# Designing a minibinder against an Acinetobacter DUF4124 protein

The target is a DUF4124 domain-containing protein from Acinetobacter, possibly a single domain of it.

Target sequence: MQKILILVLSLLNTVTFANEIYAIKDETGATYFSANPPKDPNHTIEKVESYKSSPLLDWNINCTKDKFNGKKICSLSKYHSDLMVNIINGKYSVYIGRDHYPNSQSAIKIDENTPIYGDEGLSQTPQKAIEQMKKGKVAYTRYKEWPYEYNQDGETDLTGFSEKFSEMLENYKKL

The site spans several strands and loops. On the target, the strands present Phe33, Glu49, Tyr51, Asn60 and Met84, while the loops contribute Ser53 to Leu56, Tyr79, His80 and Arg98.

The binder has 75 residues and three helices, with helix 1 lying across the site.

Starting sequence: NFWSRPGPFGGIWRQFMSNIIAKAIVYLTRQRRPELSKEEVLEVLSKVMKKVIAMDELPSGEQIAQMVDEAIAEL

Co-folded model of the target and the binder:
């Protein structure tokens, strides 16, 4: 009876501590992930994360600092989203899609708001788009991918955007 | 393919999406087999990433999960 209870409690404790993941930067500045801390003293732990849901469903943050010139870059996106929000050396950008048809117009539309247009994916008013996304439910995206001249339309669920955008800014300040 | 295409943010996109996929591979491997060693998780990661970078397009979440399951079975 007592040995069985102790074993059950041990198993429960093991289950409650699952899902820690270390984000580690190697000596070249590339990030890799591991279930354990790095053994290499030249590799730096960037983050210890506990995941309750798949990274494929969540907003993800990527931050780097150029070791030669000190320029800071943080990016925020979701998997399979056409939308990337950046802060680059103190300036925000909202970027839509990739491999743009030359001189093409792009757009982001948050909920029922008026579309915000961009040039080859780069939104003309990034701060306006960010403020709408903090309050919004869905971002609709449109761009033209080279070599095609037809629209590529996308849809991004904005659940969790405001919290992750704030986290990205805090990470940016600490670079 | 996605991994080799140029663009104004091409390198940033490749880095960002590869990081998300790598995190997802580790997450799924640990969720399915929490007892695996660091070396075994890294082997799964390496096997799956080789398949991913050979694809023309970004894999779906289901495709990533299938590749993880296959790589685990090969351990």

All structures here are models, and the effects on binding are estimated from them without experimental testing. Each variant is built on and compared with the current lead, initially the starting design.

## K23M

K23M comes out far behind in the prediction. Binder Lys23, in helix 1, forms a salt bridge with target Glu49, hydrogen-bonds to Tyr51 and Asn60, and rests against Pro55. Methionine is similarly long but uncharged, and the variant cannot be placed reliably. The polar contacts probably help position the helix in the starting design.

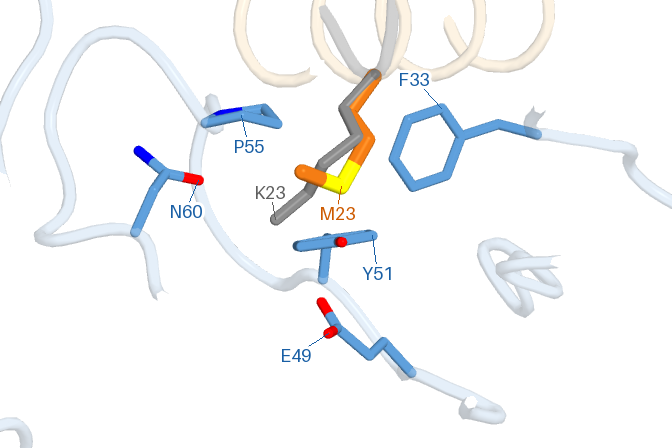
K23M overlaid on the earlier pose, with the old side chain gray, the new one orange, and target residues including Glu49, Tyr51 and Asn60 blue. These views use one predicted model apiece and draw its polar contacts as dashes; only those that persist from model to model count as bonds in the text.

## P8L/A22Y/K23F/Y27R

With P8L/A22Y/K23F/Y27R, the modelled interaction gets weaker. In the current lead, loop residue Pro8 meets target Tyr95, helix 1 residue Ala22 faces target Phe33, and binder Tyr27 lies along target Tyr51 and Ser53 to Pro55. No dependable pose emerges. Crowding at position 22 or loss of the Lys23 salt bridge could contribute.

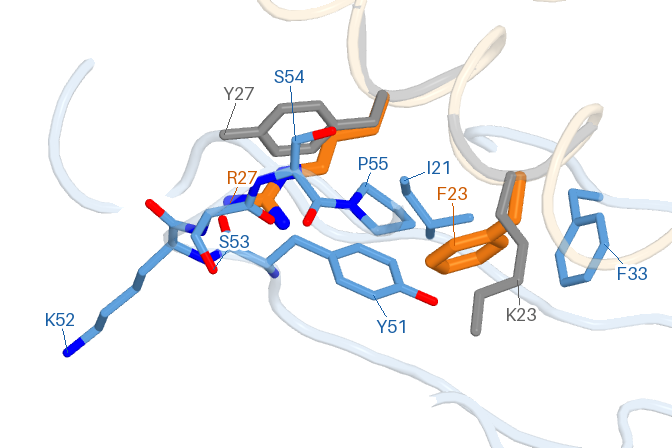
K23F and Y27R overlaid on the earlier pose, near target Phe33, Tyr51 and Pro55.

## K23Y

K23Y makes the modelled interaction much weaker. Tyrosine can donate a hydrogen bond, but it is rigid and cannot replace lysine's charge pairing with target Glu49. Although the variant's placement is uncertain, the result suggests that a hydroxyl is no substitute for the amine in this background.

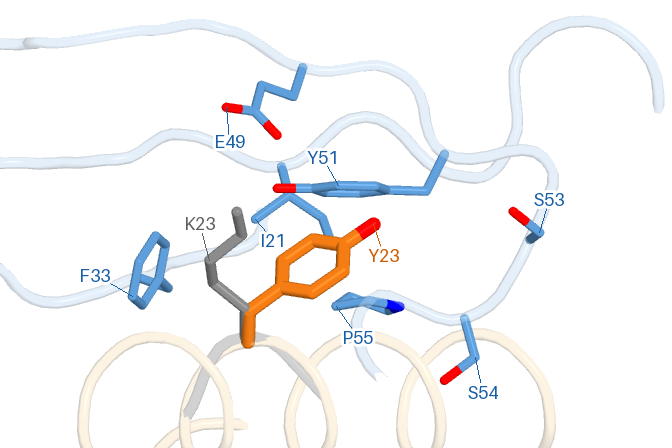
K23Y overlaid on the earlier pose, near target Glu49, Tyr51 and Pro55.

## F9T/Y27W/L58F/P59A

The prediction puts F9T/Y27W/L58F/P59A far behind. Besides enlarging binder Tyr27, it alters loop contacts on both sides of helix 1: Phe9 with target Tyr95 and Leu122, Leu58 with target His80, and the Pro59 backbone with target Tyr79 and His80. With no reliable pose, the loss cannot be traced to one change.

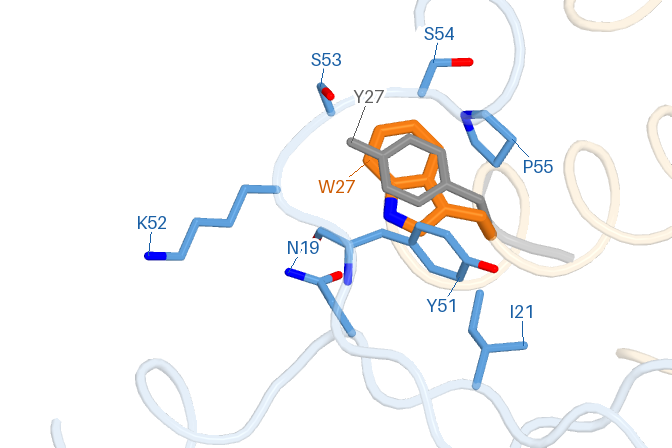
Y27W overlaid on the earlier pose, beside target Tyr51 to Pro55.

## F16M/K23M

F16M/K23M falls far behind in the prediction. Binder Phe16, in helix 1, covers target Asn60 to Asn62, Leu76, Ser77 and Met84. The variant has no well-defined placement. Since K23M alone does similar damage, this says little about methionine at position 16.

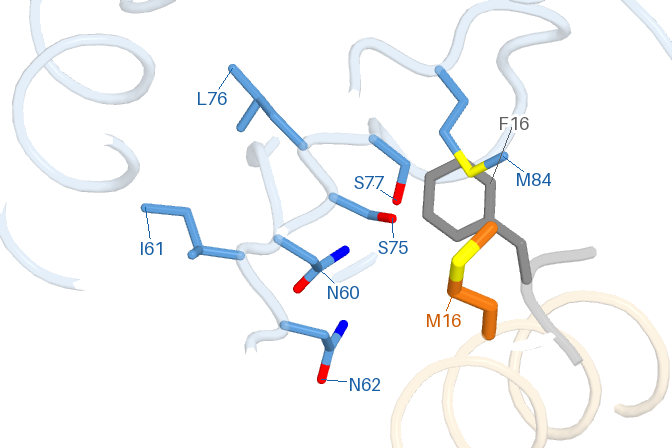
F16M with target Asn60, Asn62, Leu76, Ser77 and Met84.

## Y27I

The modelled interaction gets much weaker with Y27I. The binder's tyrosine offers a flat face to target Tyr51 and the Ser53 to Pro55 loop. The new pose is uncertain, but short, branched isoleucine plausibly cannot cover that surface.

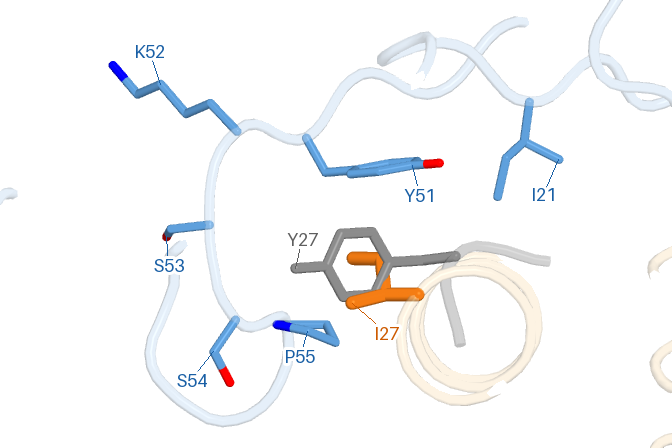
Y27I with target Tyr51, Ser53, Ser54 and Pro55.

## Q15T/N19S/I21W/P59I

Q15T/N19S/I21W/P59I ends up far behind in the prediction. In the current lead's helix 1, Gln15 has no lasting contact and Asn19 only grazes the target. Binder Ile21 leans on target Tyr79, which also hydrogen-bonds to the binder's Pro59 backbone. A bulky tryptophan and a loop without its proline might disturb this arrangement, though no trustworthy pose confirms it.

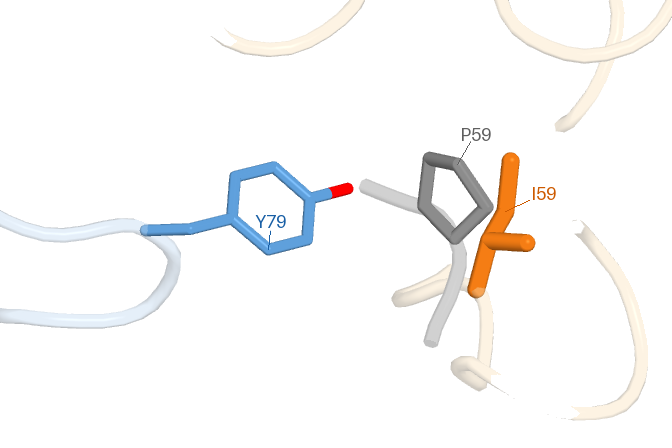
P59I overlaid on the earlier pose, beside target Tyr79.

## P6Y/F16M/A22G/A24L

P6Y/F16M/A22G/A24L comes out about level in the prediction and is not kept. The binder adopts a different pose. Its Met16 meets target Ala35, far along the chain from the Phe16 partners, and its Leu24 contacts target Tyr51 and Leu57 instead of Leu56. Binder Gly22 loses target Phe33, while loop position 6 shifts from brushing target Asp99 to brushing Tyr32 and Phe33. Similar outcomes can therefore conceal different interfaces.

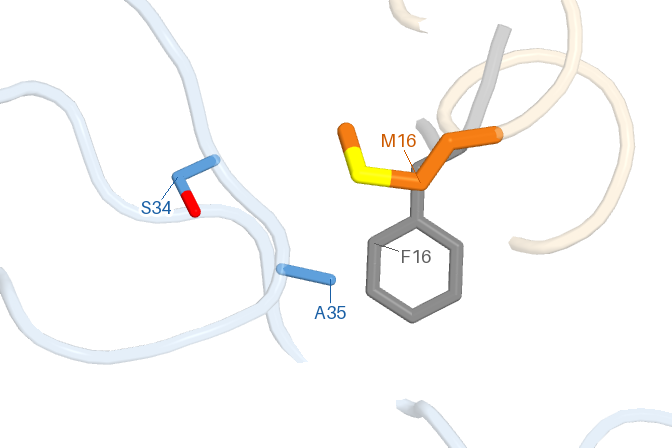
F16M near target Ser34 and Ala35, with the old binder overlaid on the new pose.

## P6F/V26N/K38R/L45V

P6F/V26N/K38R/L45V weakens the modelled interaction. In the current lead, Val26 in helix 1 touches target Ile21, and Lys38 in helix 2 touches target Asn36. Binder Pro6 and Leu45 make only glancing contacts. Putting polar asparagine at a hydrophobic contact may be costly, but the pose is too uncertain to tell.

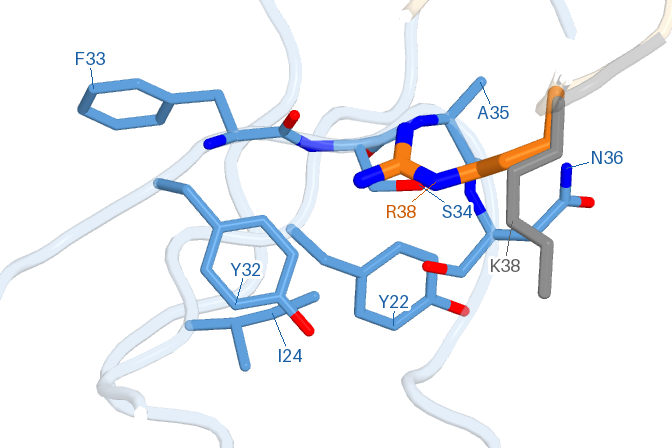
K38R overlaid on the earlier pose, near target Tyr32 to Asn36.

## F9N/F16Y/I20E/L58D

For F9N/F16Y/I20E/L58D, the modelled interaction is much weaker. Each change makes a hydrophobic contact residue more polar, including binder Ile20, which sits in helix 1 against target Pro55, Asn60 and Tyr79. No convincing pose results. The cost of stripping water from the new groups, especially the carboxylates, is one likely reason.

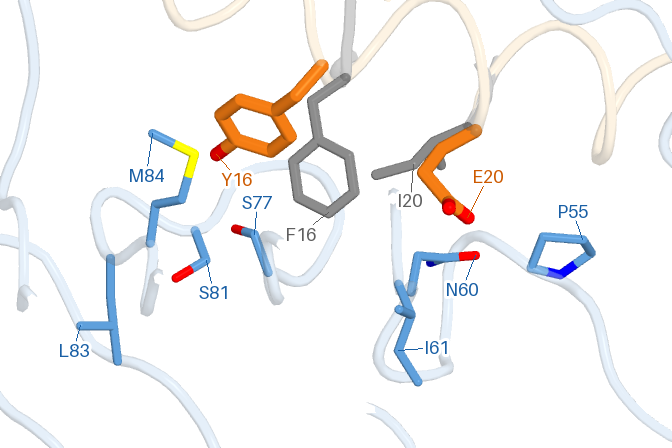
F16Y and I20E overlaid on the earlier pose, near target Pro55, Asn60 and Met84.

## R5S/I20R

R5S/I20R trails far behind in the prediction. Serine removes the salt bridges from binder loop residue Arg5 to target Asp99 and Glu145, while arginine brings bulk and charge to the Ile20 contact. The placement is unresolved. Position 20 may tolerate neither charge, though neither is tested alone.

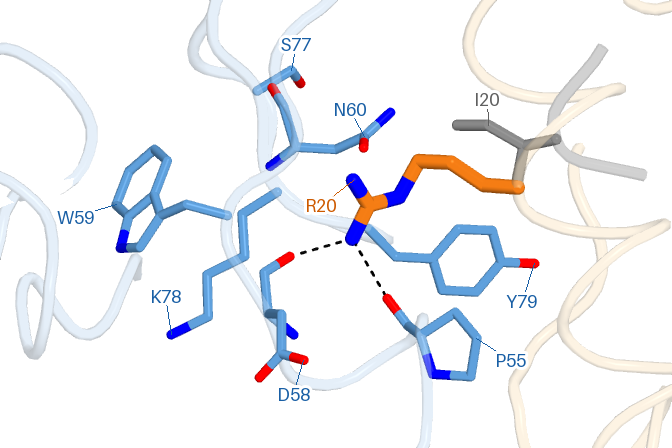
I20R with target Pro55, Asn60 and Tyr79.

## F2M/W13Y/F16M/L42S

F2M/W13Y/F16M/L42S comes out ahead in the prediction and becomes the current lead. In binder helix 2, Leu42 only skims target Phe33, whereas Ser42 hydrogen-bonds to target Ser34 and the Ala35 backbone. Flexible binder Met16 keeps much of the phenylalanine's footprint, covering target Asn60, Asn62 and Ser75 to Ser77.

Other contacts shrink. Binder Met2 lets go of target Arg98, and binder Tyr13 merely brushes that residue, giving up tryptophan's contacts with target Asp82, Met84 and the Gly97 backbone. Elsewhere, binder Phe9, Ser18 and Lys23 gain target Asn86, Phe33 and Ile21, respectively. The Ser42 hydrogen bonds are a plausible benefit, but no change is isolated.

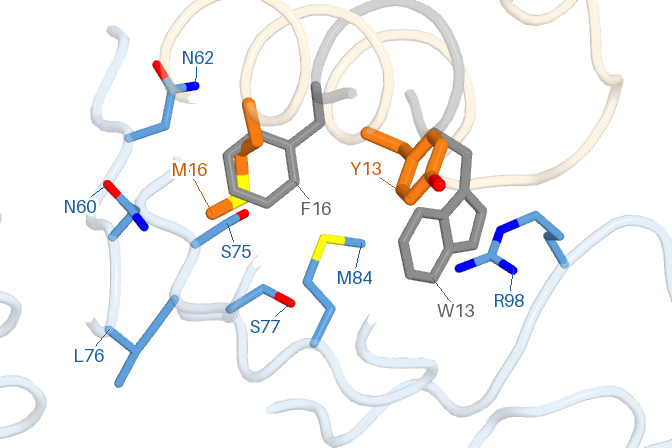
F16M and W13Y with target Asn60, Asn62, Ser77, Met84 and Arg98.

## A24E

With A24E the modelled interaction gets stronger, and the change is carried forward. Binder Ala24, in helix 1, touches target Leu56. Glutamate keeps that contact and adds a hydrogen bond to target Ser54, probably suiting this loop by pairing a nonpolar stem with a polar tip. The gain comes although binder Ser18 and Met49 lose target Phe33, and binder Tyr27 loses a backbone hydrogen bond to target Tyr51.

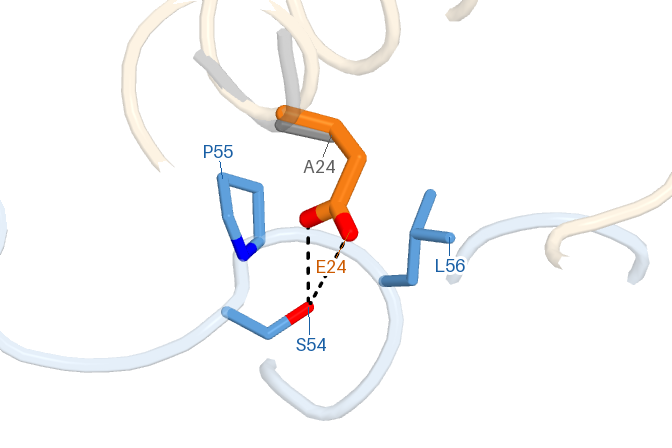
A24E with target Ser54, Pro55 and Leu56.

## F9T/K23M/I53M/S60T

The prediction puts F9T/K23M/I53M/S60T ahead, making it the current lead. Binder Met23 gives up the salt bridge to target Glu49 and the hydrogen bond to Asn60. It lies against target Ile21, Glu49, Tyr51 and Pro55, with a backbone hydrogen bond to Tyr51.

Binder Thr9 retains only target Met84 from phenylalanine's broader patch, while binder Arg5 gains target Tyr95 and hydrogen bonds to the Asp82 and Gly97 backbones. Binder Pro8 leaves target Tyr95, and binder Tyr27 leaves target Tyr51 and Pro55. In the binder, position 53 in helix 2 stays off the interface, and loop position 60 still just grazes target His80.

K23M alone was very costly in the starting design, so its effect appears to depend on context. Binder Glu24 and Ser42 may now supply enough polar anchoring, or the accompanying changes may offset a remaining cost.

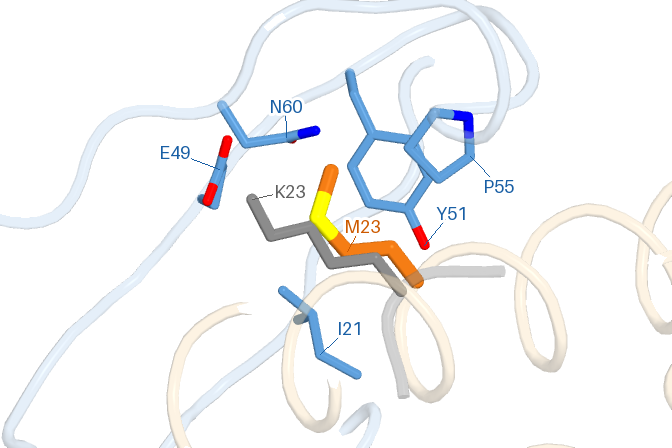
K23M with target Ile21, Glu49, Tyr51, Pro55 and Asn60.

## Q31E/S46A

Q31E/S46A strengthens the modelled interaction, and both changes join the current lead. Neither position 31 in helix 1 nor position 46 in helix 2 has a lasting target contact before or after, so contacts do not explain the gain. Alanine's preference for helices might help indirectly.

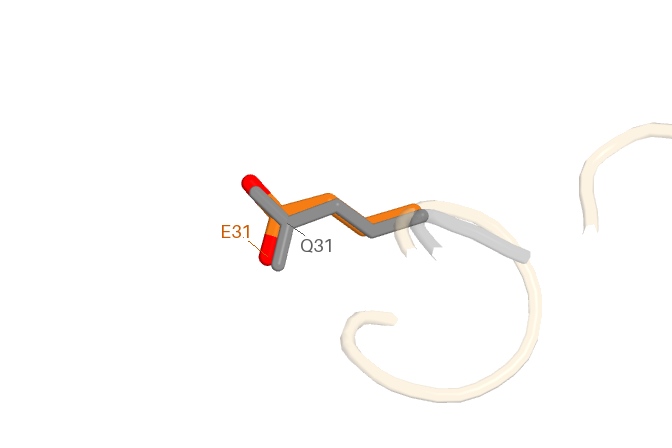
Q31E, with no target residue close enough to be drawn.

## I12L/E39I/L58F/I64E

I12L/E39I/L58F/I64E lands far behind in the prediction. Binder position 12, in helix 1, moves from target Ile73 to Met84, and position 39, in helix 2, remains peripheral. Binder Phe58 meets target Arg98, abandoning leucine's contacts with target Tyr79 and His80. In helix 3, binder Glu64 hydrogen-bonds to target Tyr79 where isoleucine made a nonpolar contact.

Binder Glu57 also approaches the like-charged target Glu145. Binder Ala22 and Val26 lose target Ile21 and Asn19, respectively, though binder Ser42 gains a hydrogen bond to the target's Asn36 backbone. Poorer packing around target Tyr79 and charge repulsion are both plausible causes.

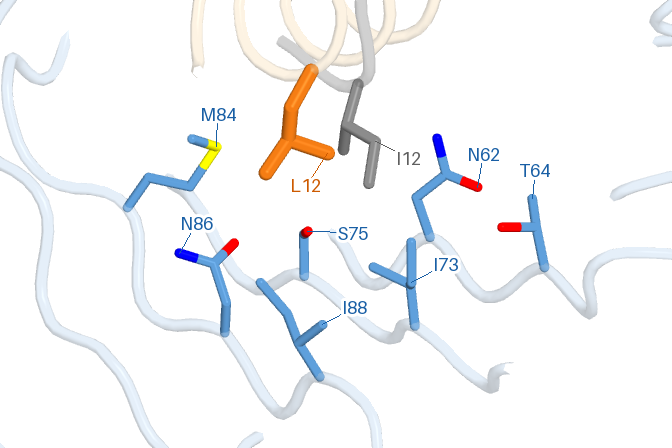
I12L with target Ile73, Ser75, Met84 and Asn86.

## M2A/I12Y/E24W/L45N

The modelled interaction becomes much weaker with M2A/I12Y/E24W/L45N. Binder Met2 hardly engages the target, but Ile12 contacts target Ile73, Glu24 hydrogen-bonds to target Ser54, and Leu45 rests on target Phe33 and Ser34. The variant has no reliable placement. Large rings at 12 and 24 may fit poorly, and asparagine at 45 may forfeit hydrophobic contact.

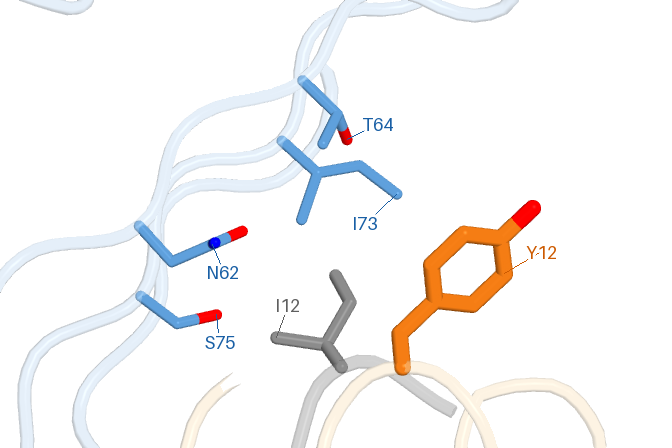
I12Y overlaid on the earlier pose, near target Asn62, Thr64, Ile73 and Ser75.

## The final design and what this target wants

The best design carries F2M/F9T/W13Y/F16M/K23M/A24E/Q31E/L42S/S46A/I53M/S60T. It comes out far ahead of the start in the prediction, with a confidently modelled interface.

Final sequence: NMWSRPGPTGGIYRQMMSNIIAMEIVYLTRERRPELSKEEVSEVLAKVMKKVMAMDELPTGEQIAQMVDEAIAEL

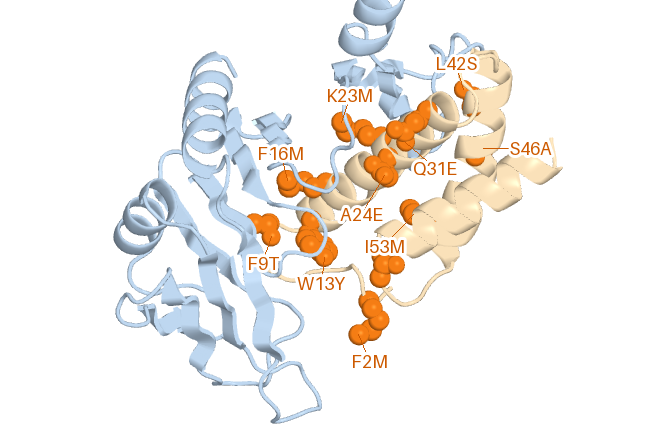
The final complex, with the target pale blue, the binder pale orange and side chains that differ from the start as orange spheres.

The predictions favor a largely nonpolar face on binder helix 1: methionine at 16 over the target's Asn60 and Ser77 strands, isoleucine at 20 against target Pro55 and Tyr79, and tyrosine at 27 along target Ser53 and Ser54. Position 23 suits a long, flexible side chain, with lysine preferred in the starting design and methionine accepted in the later background.

They also favor nonpolar cover for the target's aromatic rings. Binder Met17, Ile20, Ile21, Leu58 and Ile64 gather around target Tyr79, while binder Ala22, Leu45 and Met49 meet target Phe33.

Hydrogen bonds flank these patches. Binder Glu24, reaching target Ser54, is the only gain demonstrated by a single change. Binder Ser42 bonds to target Ser34 and Ala35, binder Arg5 to the target's Gly97 backbone, and the binder's Pro59 backbone to target Tyr79 and His80.

The predictions argue against isoleucine at 27 and against replacing Lys23 alone in the starting design. More tentatively, because the changes came in groups, they disfavor charge at 20 or 64, aromatic or acidic residues at 58, and loss of Pro59.